The target was a DUF6431 domain-containing protein from Moorella, and the sequence used may represent a single domain of it. The binder was a 122-residue nanobody, numbered here sequentially rather than by an antibody scheme.

Target sequence: MQLIFYTTVSPEEYCRQGKNFPFPKLDYCPNCRIKVPPQKHGFFDRNAITADFSGRILIRRYYCQYCHTTFSYLPSFCLPHFQYWLE

Starting nanobody: QVQLVESGGGSVQPGGSLRLSCVVSGYSISDLNPGWFRQVPGKGLEWVSGIVYKNGGTYYADSVKGRFTISQDNAKNTVYLQMNSLKPEDTAMYYCAALRDYSGYYYYEVYWGKGTQVTVSS

Predicted complex (target, then binder):
Amino acid sequence: MQLIFYTTVSPEEYCRQGKNFPFPKLDYCPNCRIKVPPQKHGFFDRNAITADFSGRILIRRYYCQYCHTTFSYLPSFCLPHFQYWLE
Amino acid sequence: QVQLVESGGGSVQPGGSLRLSCVVSGYSISDLNPGWFRQVPGKGLEWVSGIVYKNGGTYYADSVKGRFTISQDNAKNTVYLQMNSLKPEDTAMYYCAALRDYSGYYYYEVYWGKGTQVTVSS
Repeated sequence: MQLIFYTTVSPEEYCRQGKNFPFPKLDYCPNCRIKVPPQKHGFFDRNAITADFSGRILIRRYYCQYCHTTFSYLPSFCLPHFQYWLE
Repeated sequence: QVQLVESGGGSVQPGGSLRLSCVVSGYSISDLNPGWFRQVPGKGLEWVSGIVYKNGGTYYADSVKGRFTISQDNAKNTVYLQMNSLKPEDTAMYYCAALRDYSGYYYYEVYWGKGTQVTVSS
């Protein structure tokens, strides 16, 4: 399961800020739907290849203490052609 | 829990056709934005096609326009990708994906299938 936050920040700027990136506050669990902010659960790195960027990026993870699941919190530039899905 | 299961992959000669299916469970496909992506090992994920639930519009990558057709059957909760005039460069793992849109929020949920292999070779 992945949760995507919308951002206009470029992949280069996202990478520059690293762990200091001001991730939008998450206020629910996408698995169990409880309206309680999940716990931060570190980062992992992965390859990100877009039309205008190729490199490794850090991905925030969260843990829900109520359903005991972990999930990834990704910037919207990770999904190619995301803008077609927002219409 | 939303689940996506692809099928219909396989091997075919250049110029051939395949139809991929993606069965959705746990949520209505009519309320999602379904799409197809593909990946060649060592390359980035490439968007292939999508349906925007808001207007029902279908969209295609330039590399597949005129050859591929995306459609959905709401009664079967299934998304299709009809692939005609297949080329060796269409060889990839094909993934079904669906985006759940939260109007007025900053968050979007993406659900992925496990993929189905398509191989186009002589």

The site on the target comprised an N-terminal strand (Met1 to Ile4), loop residues around Tyr28 and Arg33, and the C-terminal stretch from Leu79 to Glu87, including helical Phe82, Tyr84 and Trp85. The nanobody's CDR3 paired with the strand through backbone hydrogen bonds, while all three CDRs and the framework met the C-terminal stretch. Every structure was modeled, so each effect on binding is a prediction, not a measurement.

## Step 1: Position 110

Val110→Thr, in CDR3, reduced predicted binding relative to the starting design. Valine had formed a backbone hydrogen bond with the target's Gln2 and rested against its Ile4, but the mutant could not be placed reliably. Threonine has a hydroxyl in place of one methyl group, which probably suited this nonpolar spot poorly.

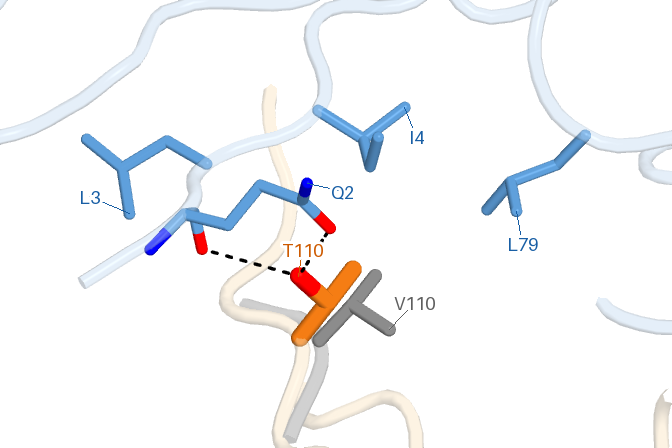
Val110→Thr near target Gln2, Ile4 and Leu79, with the old side chain in gray, the new one in orange and target residues in blue. These views use one predicted model apiece and draw its polar contacts as dashes; the text goes by what most predictions agree on, which may be fewer bonds.

## Step 2: Position 33

With Asn33→Trp in CDR1, predicted binding was reduced. Asparagine had lain against the target's Trp85, and a bulky indole may not have fitted there, although the modeled complex was too uncertain to show this.

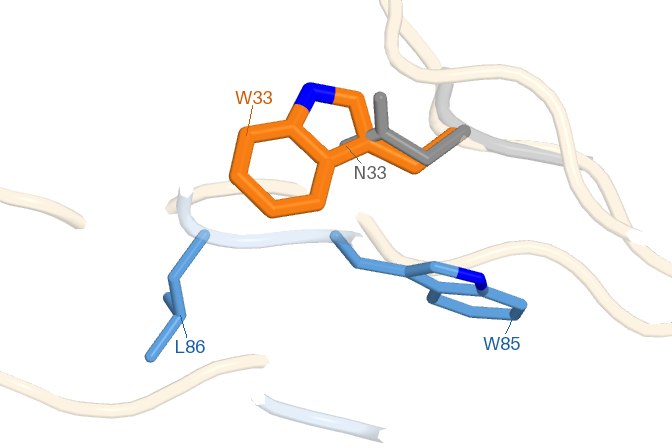
Asn33→Trp near target Trp85 and Leu86.

## Step 3: Positions 102 and 110

The CDR3 pair Tyr102→Ile and Val110→Met reduced predicted binding. The original side chains had contacted the target's Tyr28 and Ile4, respectively. No trustworthy binding mode emerged for the mutant, and neither mutation could be blamed individually.

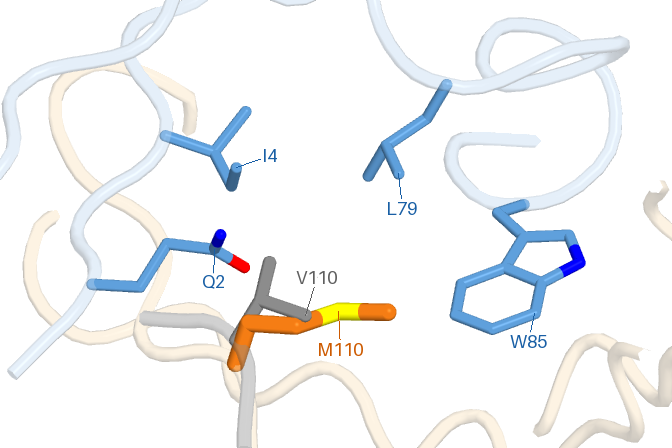
Val110→Met near target Gln2, Ile4, Leu79 and Trp85.

## Step 4: Positions 52 and 110

Val52→Arg in CDR2, together with Val110→Leu, improved predicted binding. Valine 52 had only grazed the target, whereas arginine reached the backbone of its Tyr84 and Glu87 with hydrogen bonds. Leucine kept the backbone bond to target Gln2 and the contact with Ile4, and extended to Leu79.

Either gain might have offset the loss of the binder's Lys54 contact with target Glu87 and its Tyr111 hydrogen bond to target Arg33. This double mutant became the current lead.

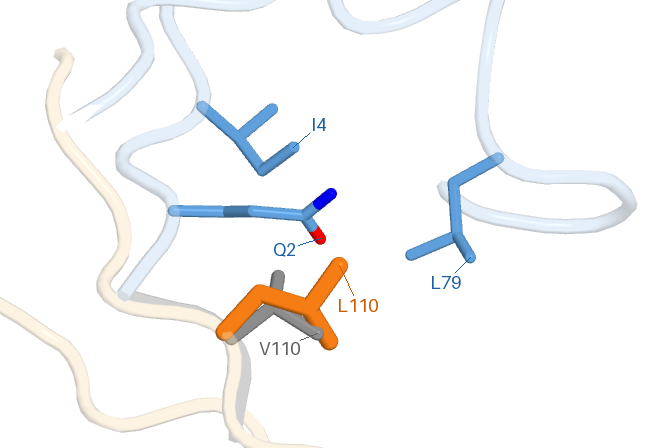
Val110→Leu near target Gln2, Ile4 and Leu79.

## Step 5: Positions 52 and 110

Predicted binding was greatly reduced by Arg52→Asn with Leu110→Arg, and the complex could no longer be modeled with confidence. Asparagine may have been too short to reach the target backbone, while the new arginine brought charge to the hydrophobic patch of target Ile4 and Leu79. Their effects could not be separated.

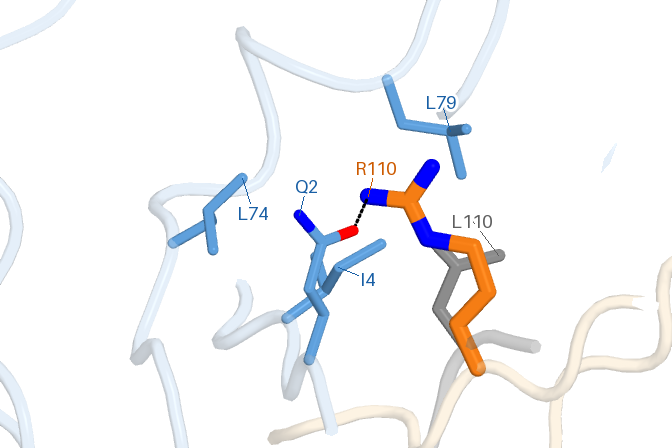
Leu110→Arg near target Gln2, Ile4, Leu74 and Leu79.

## Step 6: Position 101

Asp101→Tyr in CDR3 left predicted binding essentially unchanged. Neither residue touched the target consistently. The binder's Asn33 gained a hydrogen bond to the backbone of target Trp85 without evident benefit, and the mutation was not retained.

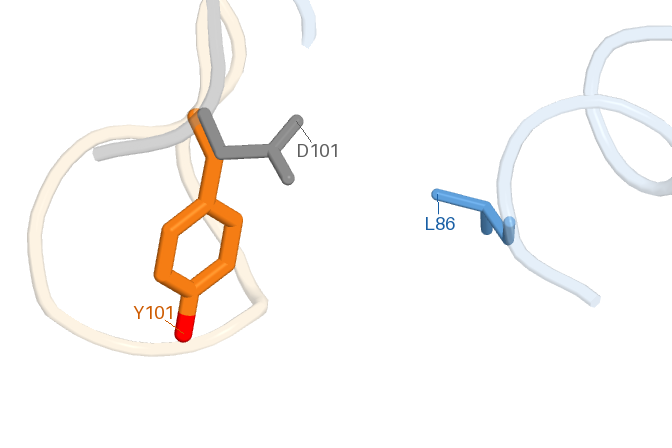
Asp101→Tyr near target Leu86.

## Step 7: Position 111

Tyr111→Lys in CDR3 reduced predicted binding. The aromatic ring had rested on the target's Met1, which lysine scarcely reached. The binder's Tyr107 and Glu109 also lost contacts with target Tyr28, and Glu109 with Pro30. New contacts, from binder Tyr102 to target Pro30 and Glu109 to Met1, apparently did not compensate.

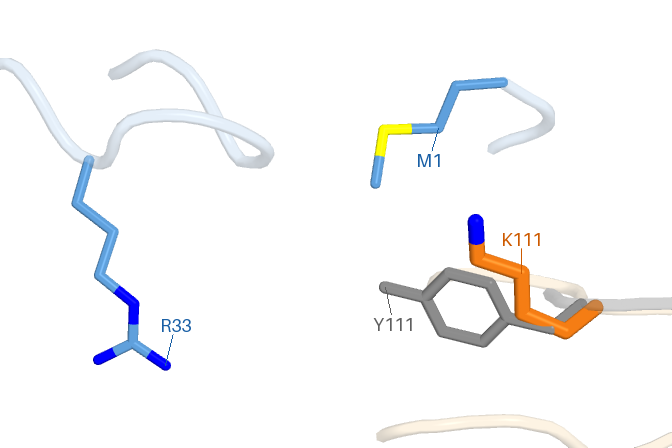
Tyr111→Lys near target Met1 and Arg33.

## Step 8: Positions 102 and 110

When Tyr102→Ser was combined with Leu110→Lys, predicted binding was reduced. Serine added a hydrogen bond to the target's Tyr28. Lysine kept the backbone pairing and Ile4 contact and added a bond to target Gln2, but gave up Leu79. The binder's Trp112 lost its own contacts with Gln2 and Leu79, so the new polar interactions may have come at the expense of hydrophobic packing.

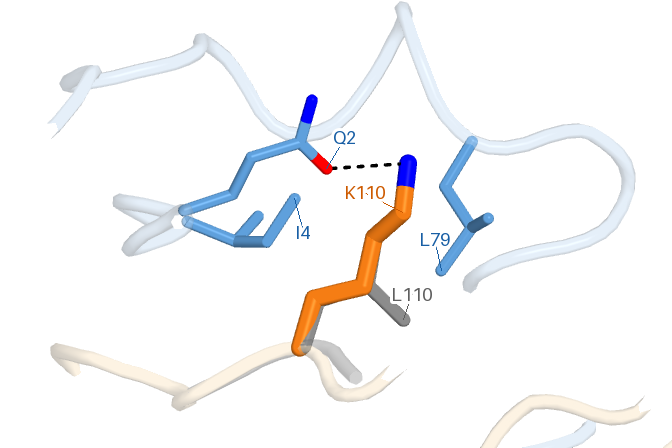
Leu110→Lys near target Gln2, Ile4 and Leu79.

## Step 9: Positions 101, 106 and 109

Three CDR3 mutations, Asp101→Ser, Tyr106→Leu and Glu109→Arg, together reduced predicted binding. Position 101 still had no stable partner, and position 106 lost its backbone hydrogen bond to the target's Tyr6. Glutamate had formed a salt bridge with target Arg33 and a hydrogen bond with Tyr28; arginine lost both and bonded to Asn31 instead. Reversing the charge near Arg33 was a plausible cause, though it was not tested alone.

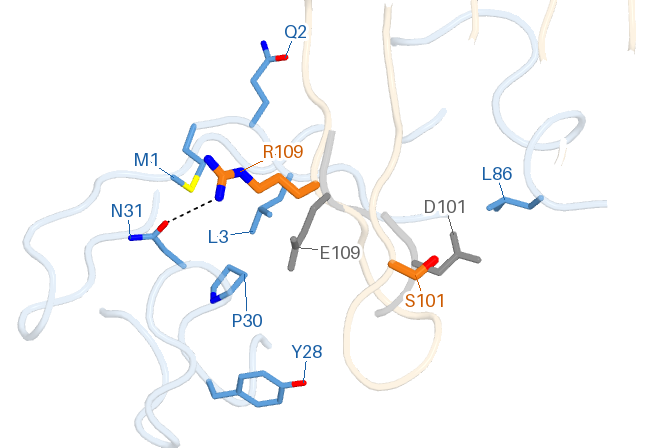
Glu109→Arg and Asp101→Ser, with target residues including Met1, Tyr28, Asn31 and Leu86.

## Step 10: Positions 31, 101 and 102

Asp31→Arg in CDR1, Asp101→Tyr and Tyr102→Asn together improved predicted binding. Positions 31 and 101 made no persistent target contact before or after. At 102, a hydrogen bond to the target's Tyr28 replaced aromatic packing. Serine had made such a bond in step 8 in a less favorable design, so the bond alone did not guarantee a gain. All three mutations entered the current lead, their individual contributions unresolved.

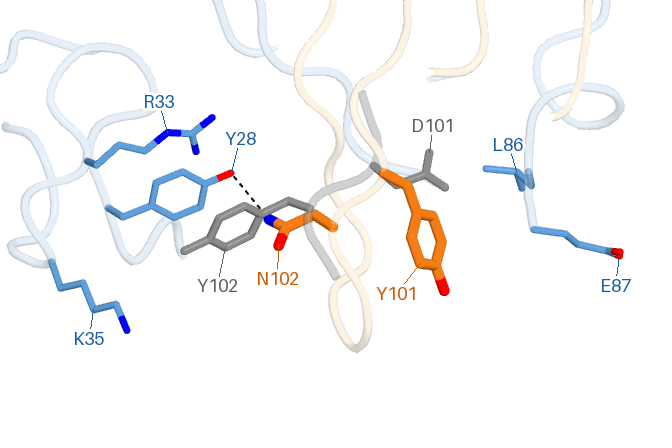
Tyr102→Asn and Asp101→Tyr near target Tyr28, Arg33, Leu86 and Glu87.

## Step 11: Position 105

Predicted binding was about the same after Tyr105→Ser in CDR3. Tyrosine had merely brushed the target's Asp27, and serine brushed Tyr28, suggesting that the ring contributed little. The binder's Phe37 lost contact with target Pro80, and the current lead stood.

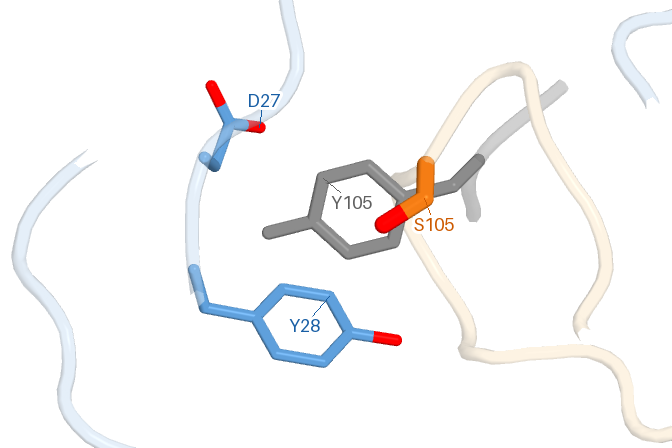
Tyr105→Ser near target Asp27 and Tyr28.

## Step 12: Position 34

Pro34→Asn in CDR1 made no appreciable difference to predicted binding. Both residues lay at the fringe of the target's Trp85. Although the binder's Asn33 gained contact with Trp85 and its Arg52 bonded to the backbone of target Gln83, the mutation was not kept.

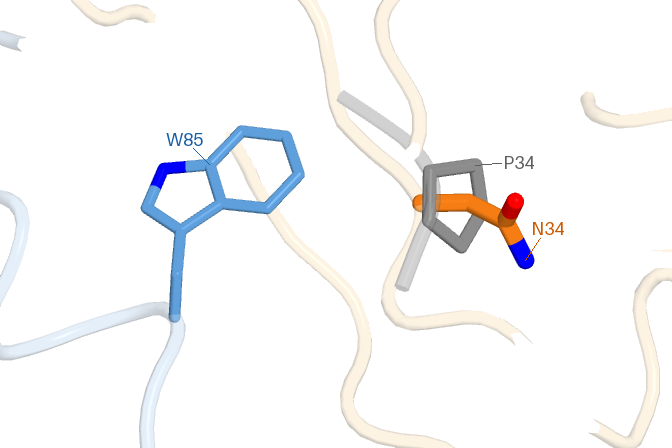
Pro34→Asn near target Trp85.

## Step 13: Positions 97 and 105

Ala97→Phe, at the base of CDR3, combined with Tyr105→Ser improved predicted binding. Alanine had hardly reached the target's Trp85, whereas phenylalanine settled against it. The binder's Asn33 also gained contact with Trp85, and its Trp47 and Tyr59 with target Tyr84. In exchange, binder Phe37, Tyr106 and Tyr107 lost contacts with target Trp85, Tyr6 and Phe5, respectively.

Serine remained peripheral and had been neutral alone in step 11, so the new aromatic packing was the likely source of the gain. Both mutations were carried forward.

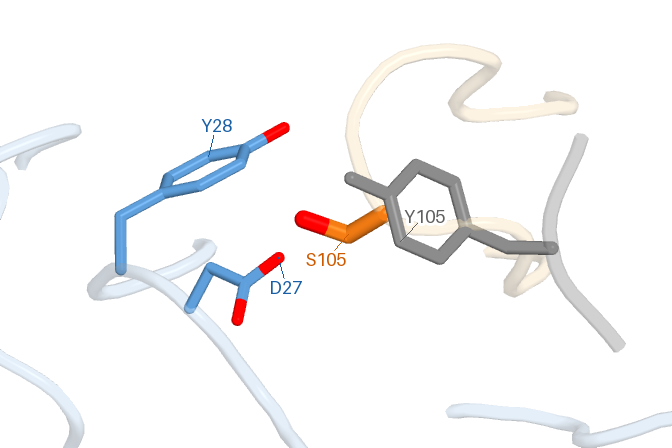
Tyr105→Ser near target Asp27 and Tyr28, with the old binder superimposed on the new pose.

## Step 14: Positions 52 and 53

The CDR2 mutations Arg52→Lys and Tyr53→Asp reduced predicted binding. Lysine formed a salt bridge with the target's Glu87 but lacked arginine's hydrogen bonds, then made to the backbone of Tyr84 and Leu86. Aspartate placed a negative charge near Glu87, where repulsion would be expected. The binder's Tyr108 also lost its bonds to the backbone of target Trp85 and Glu87, and added packing elsewhere seemingly did not make up the difference.

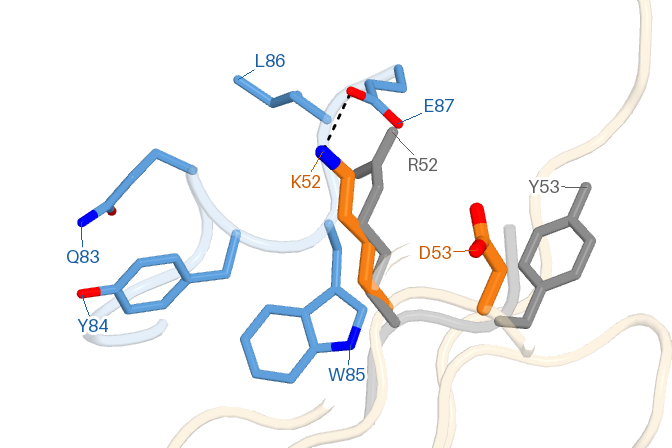
Arg52→Lys and Tyr53→Asp beside target Gln83 to Glu87.

## Step 15: Positions 59 and 105

With Tyr59→Gln in CDR2 and Ser105→Pro, predicted binding was reduced. Glutamine still touched the target's Tyr84, but without an aromatic face. Proline lost serine's faint contacts with target Asp27 and Tyr28 and may have constrained the loop. These small contact changes did not settle the cause.

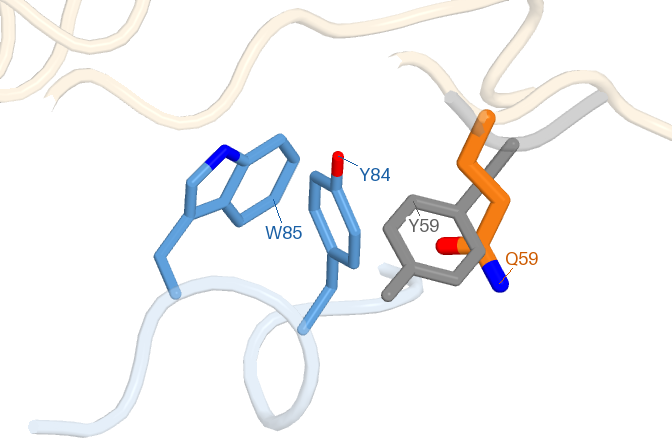
Tyr59→Gln near target Tyr84 and Trp85.

## Step 16: Position 103

Ser103→Gln in CDR3 left predicted binding effectively unchanged. Neither side chain engaged the target steadily. The binder's Asn102 lost its hydrogen bond to target Tyr28, hinting that this bond was dispensable. The current lead was kept.

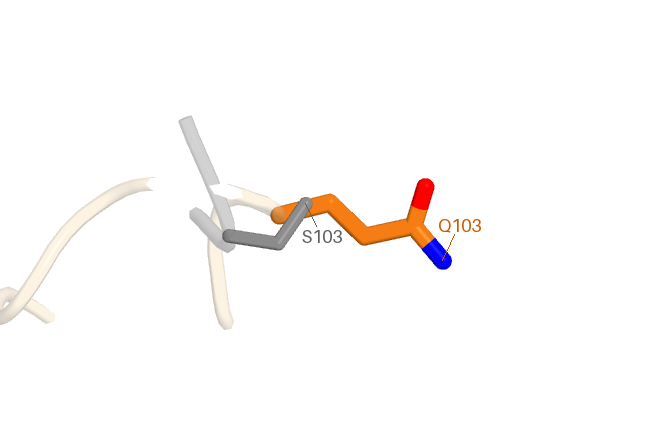
Ser103→Gln, with no target residue close enough to be drawn.

## Step 17: Position 34

Pro34→Asn, made on the current lead, improved predicted binding and was retained. The contacts did not explain this: neither residue held a target contact, and the binder's Tyr108 lost a hydrogen bond to the backbone of target Trp85. The same mutation had been neutral in step 12, so its effect may have depended on the mutations added in step 13.

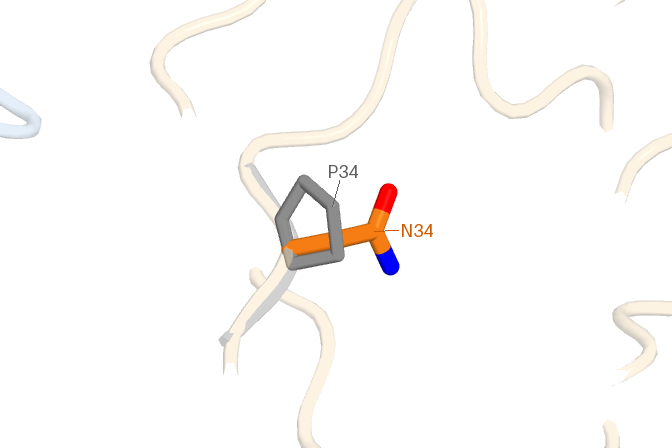
Pro34→Asn, with no target residue near enough to appear.

## The resulting design

The best design overall came from step 17 and carried Asp31→Arg, Pro34→Asn, Val52→Arg, Ala97→Phe, Asp101→Tyr, Tyr102→Asn, Tyr105→Ser and Val110→Leu. Its predicted binding was greatly improved over the start, and its interface was modeled with confidence.

Final nanobody: QVQLVESGGGSVQPGGSLRLSCVVSGYSISRLNNGWFRQVPGKGLEWVSGIRYKNGGTYYADSVKGRFTISQDNAKNTVYLQMNSLKPEDTAMYYCFALRYNSGSYYYELYWGKGTQVTVSS

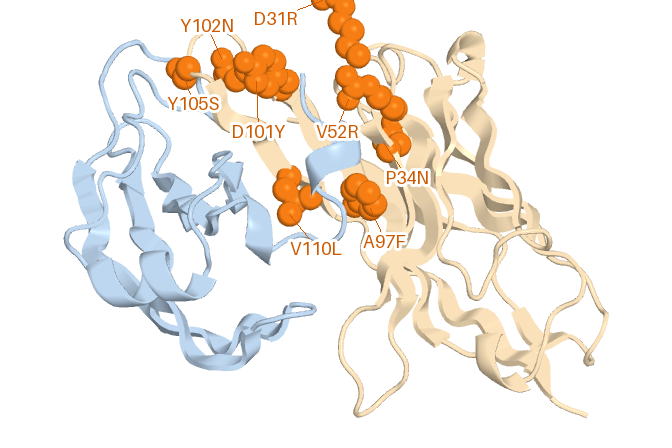
The whole final complex, with the target in pale blue, the binder in pale orange and side chains that differ from the start as orange spheres.

## What the target wants

Along the target's N-terminal strand, the predictions favored backbone pairing through binder residues 108 and 110. The preferred side chain at 110 was branched and hydrophobic, as with leucine beside target Ile4. Flanking it were an aromatic ring at 111 against target Met1 and an acid at 109 opposite target Arg33.

Around the target's Tyr84 and Trp85, the favored designs offered nonpolar surfaces from binder Trp47, Tyr59, Phe97 and Leu99, with a compact asparagine at 33. They also kept arginine at 52, which donated hydrogen bonds to the target backbone. Binder positions 103 and 105 each tolerated a substitution, though not every replacement can be assumed safe.

The predictions argued against threonine at binder position 110, tryptophan at 33 and lysine at 111. With less certainty, because these mutations came in groups, they also disfavored methionine or a positive charge at 110, arginine at 109, shorter residues at 52, glutamine at 59, proline at 105 and an acid at 53 beside the target's Glu87.